Mutating a nanobody against YfcL

The target is the YfcL protein from Agaribacter.

Target sequence: MILKPPFEQYLQDKEAFLDGFIDAGSEQELFAASYIHGHLSLVAANVFGLAETDTNGDVNAKYIERFTAELTTSIDDAINDKELLGDDINDVKDMLKRMFLK

Starting nanobody, numbered sequentially along the chain: EVQLQASGGGLVQAGGSLRLSCAASGRTFGALLWAWFRQAPGKEREFVTAILTPLGLTSYTDSVKGRFTISRDNAKNTVYLEMNSLKPEDTAVYYCATGTSLTGDGVYDESDYDYWGQGTQVTVSS

A model of the two together, with the target as the first chain:
């Protein structure tokens, strides 16, 4: 609400949500949060760089849309490439639900 | 501009099943939040279910869990709502909606949905 552009604040809120599991999460929650955070950091750096070069003051929704699309695709690609397997897939999907759908 | 066409409603006896479809025309979305809302006579429109693509993450209101299933066919740009074990309390106009912004605290907020279908009537008789 206070101080930061809406897209930057959106990213920080999502990062803070994940960071909350570092000190207080179960082993499964810590893994899932750390896994998503890795993907988020790469995606956010790219999307934030695009937002910084946008001189027209584009609406927050444009960059949230791109961030959400790139993050979910990045994780889906990892699943399809067999980098994430078994119960780890379920743990990551459950965390994503808590992050975006709750 | 996106246009949504909801279909598949009708009259069914309690305990029966229906499958609703919501076809989108216009631009293709990469990450889409799709939802079904419903409005019963004399009540406010309420959230039923949502799906976030491409991962297929779903959320359901408590009253439909285990009876309703949302799904999406990305190739056809269509979202489905499979409704089983229907009750008279499920009688409503069902609206599909889609959006790309997740600015609210969850998927229940109508303001997160940019495009809305006209609705399809579902009537469950006792």
């Amino acid at each position: 609400m206070i101080l930061k552009p809406p897209f930057e604040q959106y990213l920080q809120d999502k990062e803070a949500f994940l960071d909350g599991f570092i000190d207080a999460g179960s082993e499964q929650e810590l893994f899932a949060a750390s896994y998503i955070h890795g993907h988020l950091s790469l995606v956010a750096a790219n999307v934030f760089g695009l937002a910084e070069t946008d001189t027209n003051g584009d609406v927050n929704a444009k960059y949230i849309e791109r961030f959400t699309a790139e993050l979910t695709t990045s994780i889906d690609d990892a699943i399809n490439d067999k980098e994430l397997l078994g119960d780890d897939i379920n743990d990551v999907k459950d965390m994503l639900k808590r992050m975006f759908l709750k | 501009e996106v246009q949504l066409q909801a279909s598949g409603g009708g009259l069914v006896q309690a305990g029966g099943s229906l499958r609703l479809s919501c076809a989108a025309s216009g631009r293709t979305f990469g990450a889409l939040l799709w939802a079904w809302f419903r409005q019963a006579p004399g009540k406010e429109r309420e959230f039923v279910t949502a799906i976030l693509t491409p991962l297929g993450l779903t959320s359901y209101t408590d009253s439909v869990k285990g009876r309703f299933t949302i799904s999406r066919d990305n190739a056809k740009n269509t979202v489905y709502l499979e409704m089983n074990s229907l009750k008279p309390e499920d009688t409503a106009v069902y609206y599909c909606a889609t959006g790309t912004s997740l600015t609210g605290d969850g998927v229940y907020d109508e303001s997160d949905y940019d495009y809305w279908g006209q609705g399809t009537q579902v009537t469950v008789s006792s």

All structures and outcomes here are computed predictions, and none comes from an experiment.

Mutant 1. With the starting design as the parent sequence, should we expect P54D to boost binding? Prediction: no, expect little change. The binder's Pro54, in CDR2, rests against target Thr72, while aspartate finds no lasting partner. Binder Leu32 gains target Glu65 and binder Leu57 loses target Lys97. The proline contact appears dispensable, and the parent sequence stays.

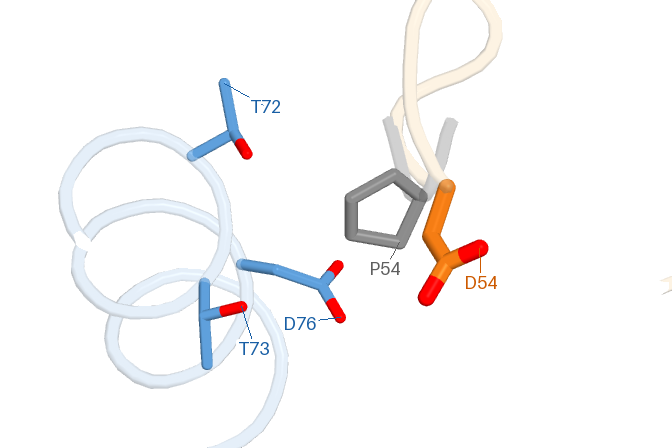
P54D near target Thr72, Thr73 and Asp76, with the old side chain gray, the new one orange and target residues blue. Only one of the repeated predictions is pictured each time, with dashes for its possible hydrogen bonds; only those that persist from model to model count as bonds in the text.

Mutant 2. Does L57I+T100R improve recognition of the target? Prediction: yes, recognition improves. In CDR2, Ile57 keeps leucine's contacts with target Lys93, Leu96, Lys97 and Leu101. In CDR3, Thr100 simply touches target Glu65, whereas positively charged Arg100 adds a salt bridge to it. Binder Leu55 also gains contact with target Ile75 and a backbone hydrogen bond to Lys93. The charge pairing plausibly helps, though neither mutation is tested alone. Both enter the parent sequence.

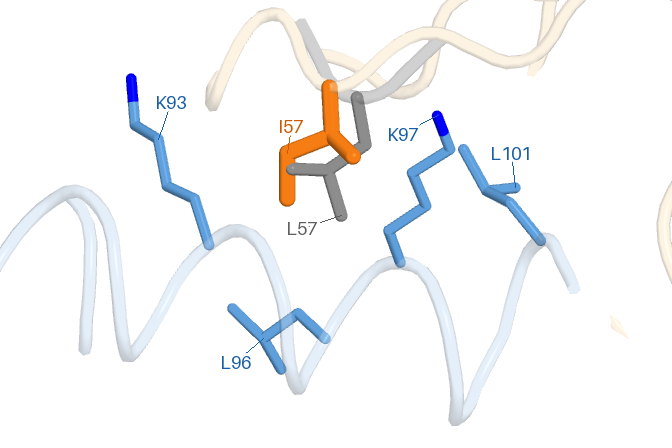
L57I beside target Lys93, Leu96, Lys97 and Leu101.

Mutant 3. How would you characterise the effect of G56D on binding? Prediction: favourable, binding improves. Neither glycine nor aspartate at this CDR2 position holds a steady target contact, but neighbouring Leu55 now also leans against target Lys93. The benefit may be indirect, through a less flexible loop or a distant attraction to the target's lysines. G56D is carried forward.

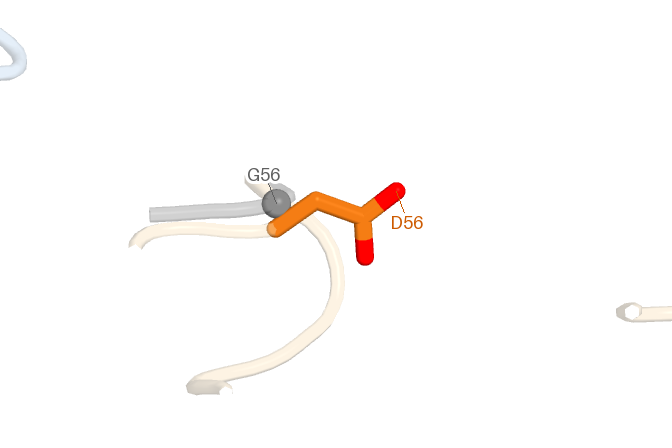
G56D, with no target residue near enough to draw.

Mutant 4. What happens to affinity when I57N is introduced? Prediction: affinity falls sharply. The binder's Ile57 sits against target Leu96, Leu101, Lys93 and Lys97; with asparagine, no reliable bound arrangement emerges. Lysine has a long hydrocarbon stem, so this patch is probably greasier than its charges suggest and a poor home for a polar amide. The parent sequence keeps isoleucine.

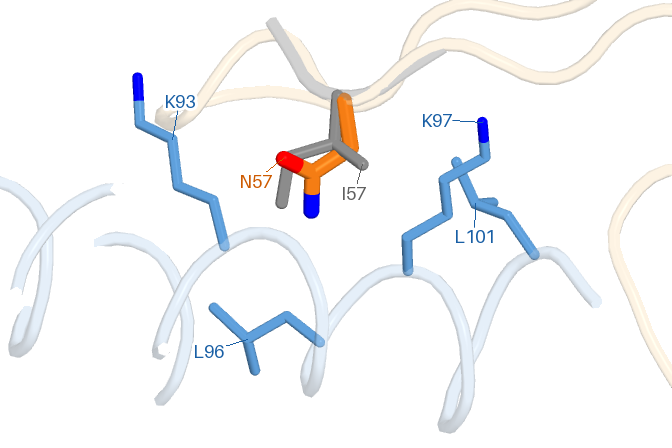
I57N overlaid on the parent's pose, by target Lys93, Leu96, Lys97 and Leu101.

Mutant 5. Would you rate F29S+T53L+G99A as positive, negative or null for affinity? Prediction: positive, most likely. Binder positions 29 (CDR1) and 99 (CDR3) have no steady target contact before or after, and position 53 (CDR2) only grazes target Thr72 either way. Binder Tyr108 gains a hydrogen bond to the backbone of target Leu101, while binder Ile57 and Ser59 lose touch with that residue. The loops may settle differently, but no single mutation can be credited. All three join the parent sequence.

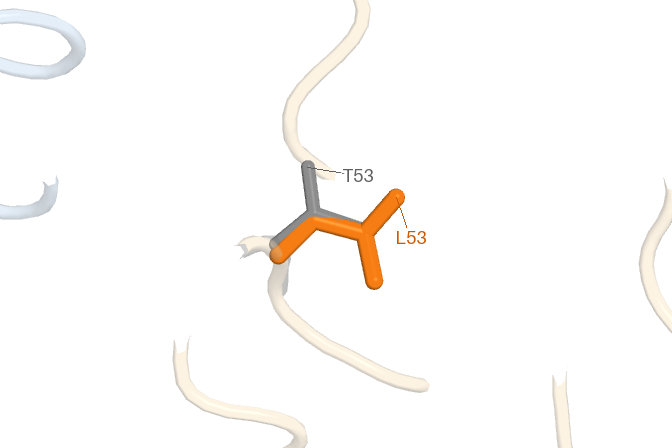
T53L, with no target residue within drawing range.

Mutant 6. Is L32F+T103S likely to harm binding? Prediction: yes, likely harmful. Leu32, in CDR1, lies against target Thr68 and Ala69, and phenylalanine loses both. In CDR3, Thr103 skims target Tyr10, whereas serine meets Ile64; binder Tyr108 also settles against target Leu101. The aromatic ring may fit poorly where leucine sits, although the serine could contribute. The parent sequence is unchanged.

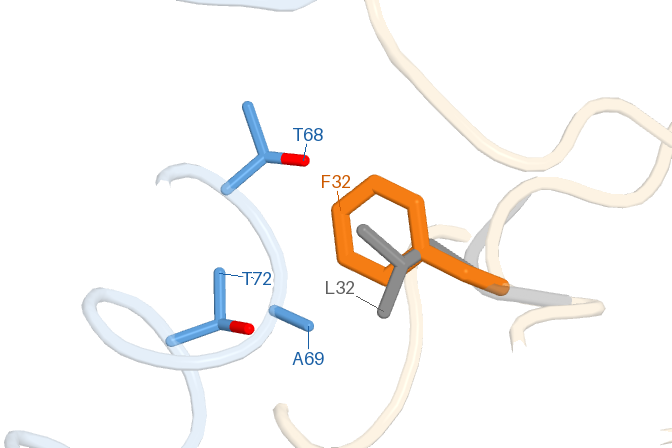
L32F near target Thr68, Ala69 and Thr72.

Mutant 7. Should we expect L52E+L55F+R100Q to boost binding? Prediction: no, expect a steep decline. In the parent sequence, Leu52 touches target Leu101, Leu55 lies among target Thr72, Ile75, Asp76 and Lys93, and Arg100 pairs with target Glu65. The mutant cannot be placed on the target with confidence. A charge at a greasy contact, a bulkier ring and the removal of a salt bridge could each be responsible. None is kept.

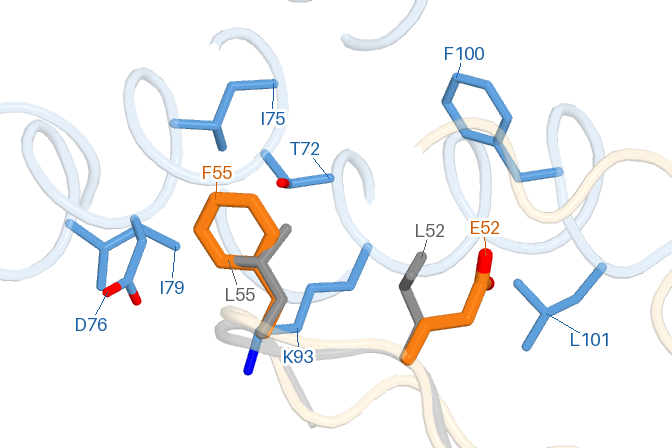
L55F and L52E overlaid on the parent's pose, with target residues including Thr72, Ile75, Lys93 and Leu101.

Mutant 8. Does L52F+G104A improve recognition of the target? Prediction: no, recognition worsens. Phe52 trades leucine's contact with target Leu101 for Thr68 and Thr72, and Ala104 in CDR3 brushes target Tyr10 where glycine had no steady partner. New contacts include a hydrogen bond from binder Ser101 to target Thr68, but binder Leu32 loses Thr68, Ile57 loses Lys93 and Arg100 sits less closely against Glu65. The rearrangement seems to cost more than it returns, and the parent sequence stands.

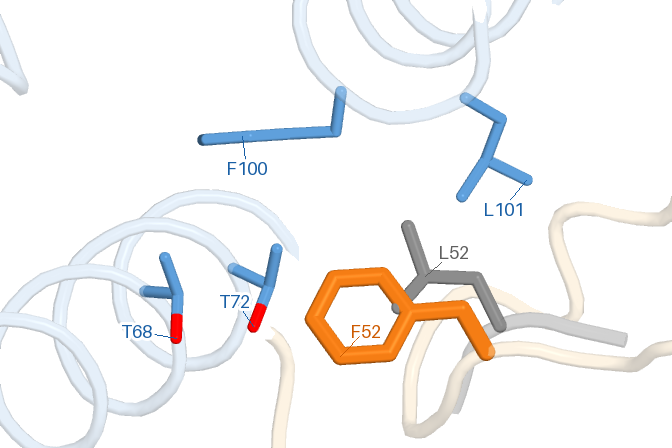
L52F among target Thr68, Thr72, Phe100 and Leu101.

Mutant 9. How would you describe the effect of L102W on binding? Prediction: unfavourable, binding suffers. Leu102, in CDR3, nestles against target Thr68 and Phe100 while its backbone hydrogen-bonds to target Tyr10. Tryptophan retains only Phe100. Binder Ser59 and Tyr108 gain nonpolar contact with target Leu101, but Arg100's fit against target Glu65 loosens. The large indole probably displaces the loop, so leucine stays.

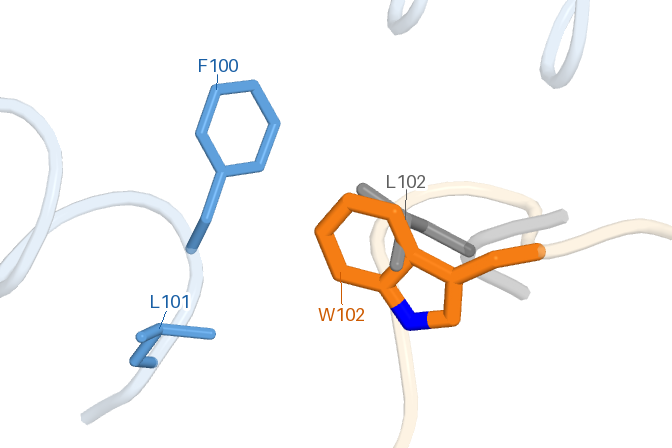
L102W by target Phe100 and Leu101, with the parent overlaid on the mutant's pose.

Mutant 10. What happens to affinity when T103I is introduced? Prediction: affinity holds about steady. The binder's Thr103 makes only glancing contact with target Tyr10, while isoleucine finds a hydrophobic partner in target Ile64. Meanwhile, binder Tyr108 loses its hydrogen bond to the backbone of target Leu101. The gain and loss may cancel, and the parent sequence remains as it is.

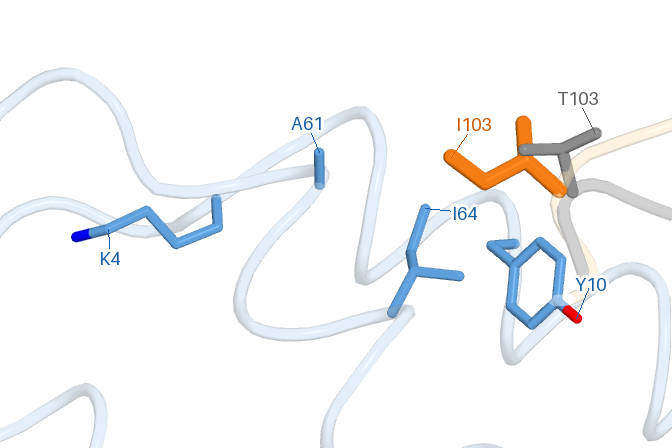
T103I near target Lys4, Tyr10, Ala61 and Ile64.

Mutant 11. Is L53I+L102F+Y108F positive, negative or null for affinity? Prediction: negative, most likely. Ile53 grazes target Thr72 as leucine does, and Phe102 preserves the contacts with target Tyr10, Thr68 and Phe100. Phe108, in CDR3, still touches target Lys102 but, lacking tyrosine's hydroxyl, loses the hydrogen bonds to the backbone of Leu101 and Lys102. That loss is the likeliest cause, though it is not isolated, and it comes despite binder Leu52 gaining target Phe100 and Ile57 regaining Leu101. All three mutations are dropped.

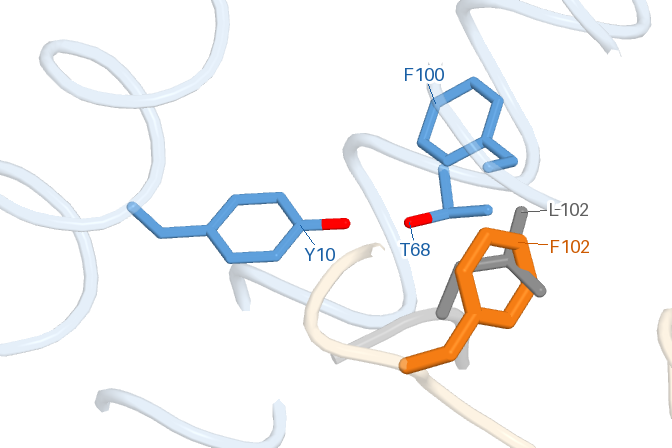
L102F beside target Tyr10, Thr68 and Phe100.

Mutant 12. Is L32Y+T58R likely to harm binding? Prediction: yes, likely harmful. Like phenylalanine earlier, Tyr32 gives up leucine's contacts with target Thr68 and Ala69. In CDR2, Arg58 keeps threonine's backbone hydrogen bond to target Lys97, though it brings a positive charge near that lysine. The repeated loss suggests position 32 suits an aromatic ring poorly, but both tests include another mutation. The parent sequence is retained.

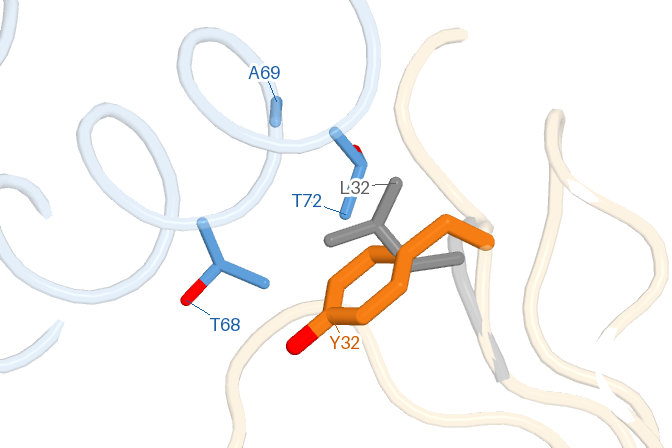
L32Y near target Thr68, Ala69 and Thr72.

Mutant 13. Should we expect L53P+S101V to boost binding? Prediction: no, expect a decline. Pro53, like leucine, hardly reaches target Thr72. In CDR3, Ser101 contacts target Ile64 and Glu65, while valine shifts to Ala61 and Ile64. CDR1 contacts change too: Ser29 hydrogen-bonds to target Glu65 and Ala31 meets Ala69, but Leu32 loses Thr68 and Ala69. Either a rigid proline or a branched valine might move the loops this way. Neither is adopted.

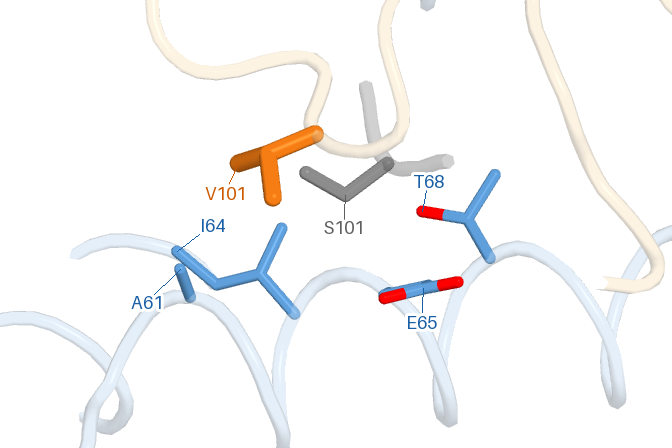
S101V by target Ala61, Ile64, Glu65 and Thr68.

Mutant 14. Does I57D improve recognition of the target? Prediction: no, recognition worsens greatly. The binder's Ile57 lies against target Lys93, Leu96 and Lys97, and the aspartate mutant yields no dependable model of the complex. Nearby lysines might seem to invite an acid, but together with I57N, this suggests the site needs hydrophobic contact with their stems and Leu96. Isoleucine stays.

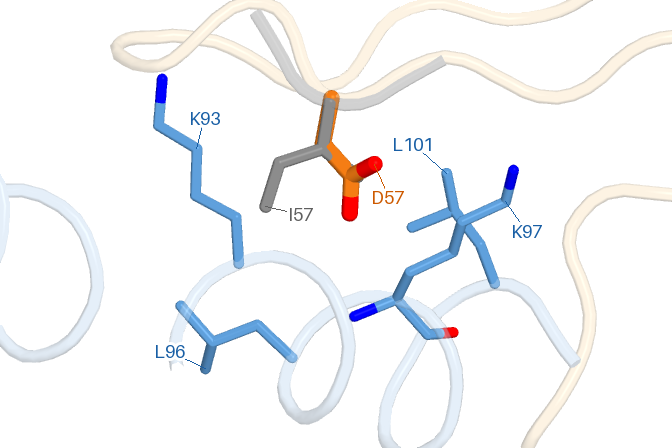
I57D overlaid on the parent's pose, beside target Lys93, Leu96, Lys97 and Leu101.

Mutant 15. How would you characterise the effect of L52N+S101F on binding? Prediction: strongly unfavourable. In the parent sequence, Leu52 meets target Leu101, and the small Ser101 fits against target Ile64 and Glu65. The mutant's binding position is too uncertain to read contacts from. Asparagine may spoil a nonpolar contact, phenylalanine may crowd the target's helix, or both. The parent sequence stands.

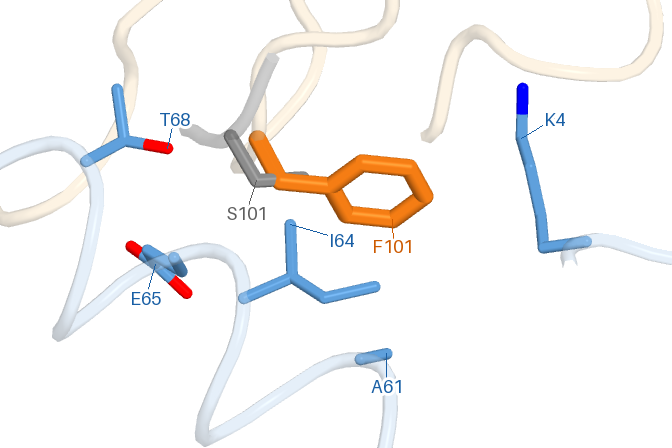
S101F with target residues including Ile64, Glu65 and Thr68.

Mutant 16. What happens to affinity when L55Y+R100N+G104V is introduced? Prediction: affinity falls a long way. Tyrosine replaces the leucine tucked against target Thr72, Ile75, Asp76 and Lys93, asparagine cannot form Arg100's salt bridge to target Glu65, and valine restricts the loop at Gly104, which has no steady target contact. No convincing complex results. As in mutant 7, an aromatic at 55 accompanies the loss of Arg100, so their effects cannot be separated. None is carried forward.

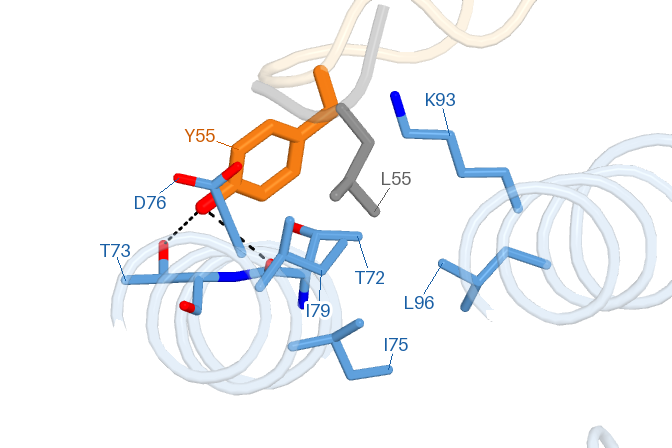
L55Y among target residues including Thr72, Ile75, Asp76 and Lys93.

The best design is mutant 5, which carries F29S+T53L+G56D+L57I+G99A+T100R. It is predicted to bind far better than the starting nanobody, with moderate confidence in the modelled interface.

Final sequence: EVQLQASGGGLVQAGGSLRLSCAASGRTSGALLWAWFRQAPGKEREFVTAILLPLDITSYTDSVKGRFTISRDNAKNTVYLEMNSLKPEDTAVYYCATARSLTGDGVYDESDYDYWGQGTQVTVSS

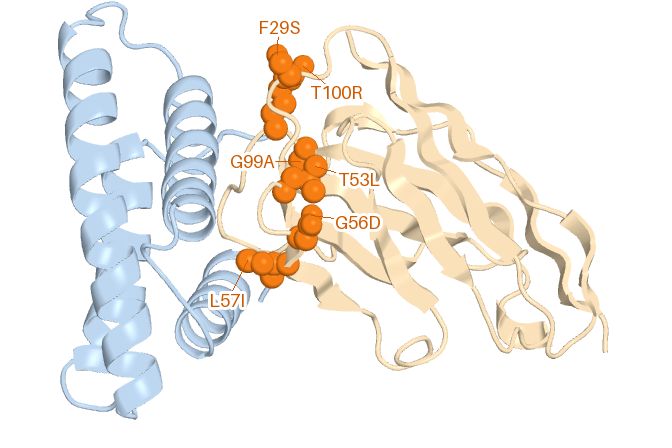
The whole final complex, with the target pale blue, the binder pale orange and side chains that differ from the start as orange spheres.

Against YfcL, the predictions favour aliphatic side chains supported by well-placed polar contacts. The clearest requirement is a hydrophobe such as isoleucine at binder position 57, facing target Lys93, Leu96 and Lys97. Leucine is favoured at 102, against target Thr68 and Phe100. On evidence from combined mutations, it is also favoured at 32 against Thr68 and Ala69, at 52 against Leu101, and at 55 against Thr72, Ile75, Asp76 and Lys93.

Among the binder's polar residues, the predictions favour Arg100 opposite target Glu65, a small Ser101 beside target Ile64, and Tyr108 with its hydroxyl reaching the target's C-terminal backbone. Asp56 appears to help without a steady contact, while positions 54 and 103 tolerate aspartate and isoleucine, respectively. The predictions argue against asparagine or aspartate at 57 and tryptophan at 102, and more tentatively against polar residues at 52, aromatic rings at 32, 52, 55 or 101, and removing Arg100's charge or Tyr108's hydroxyl.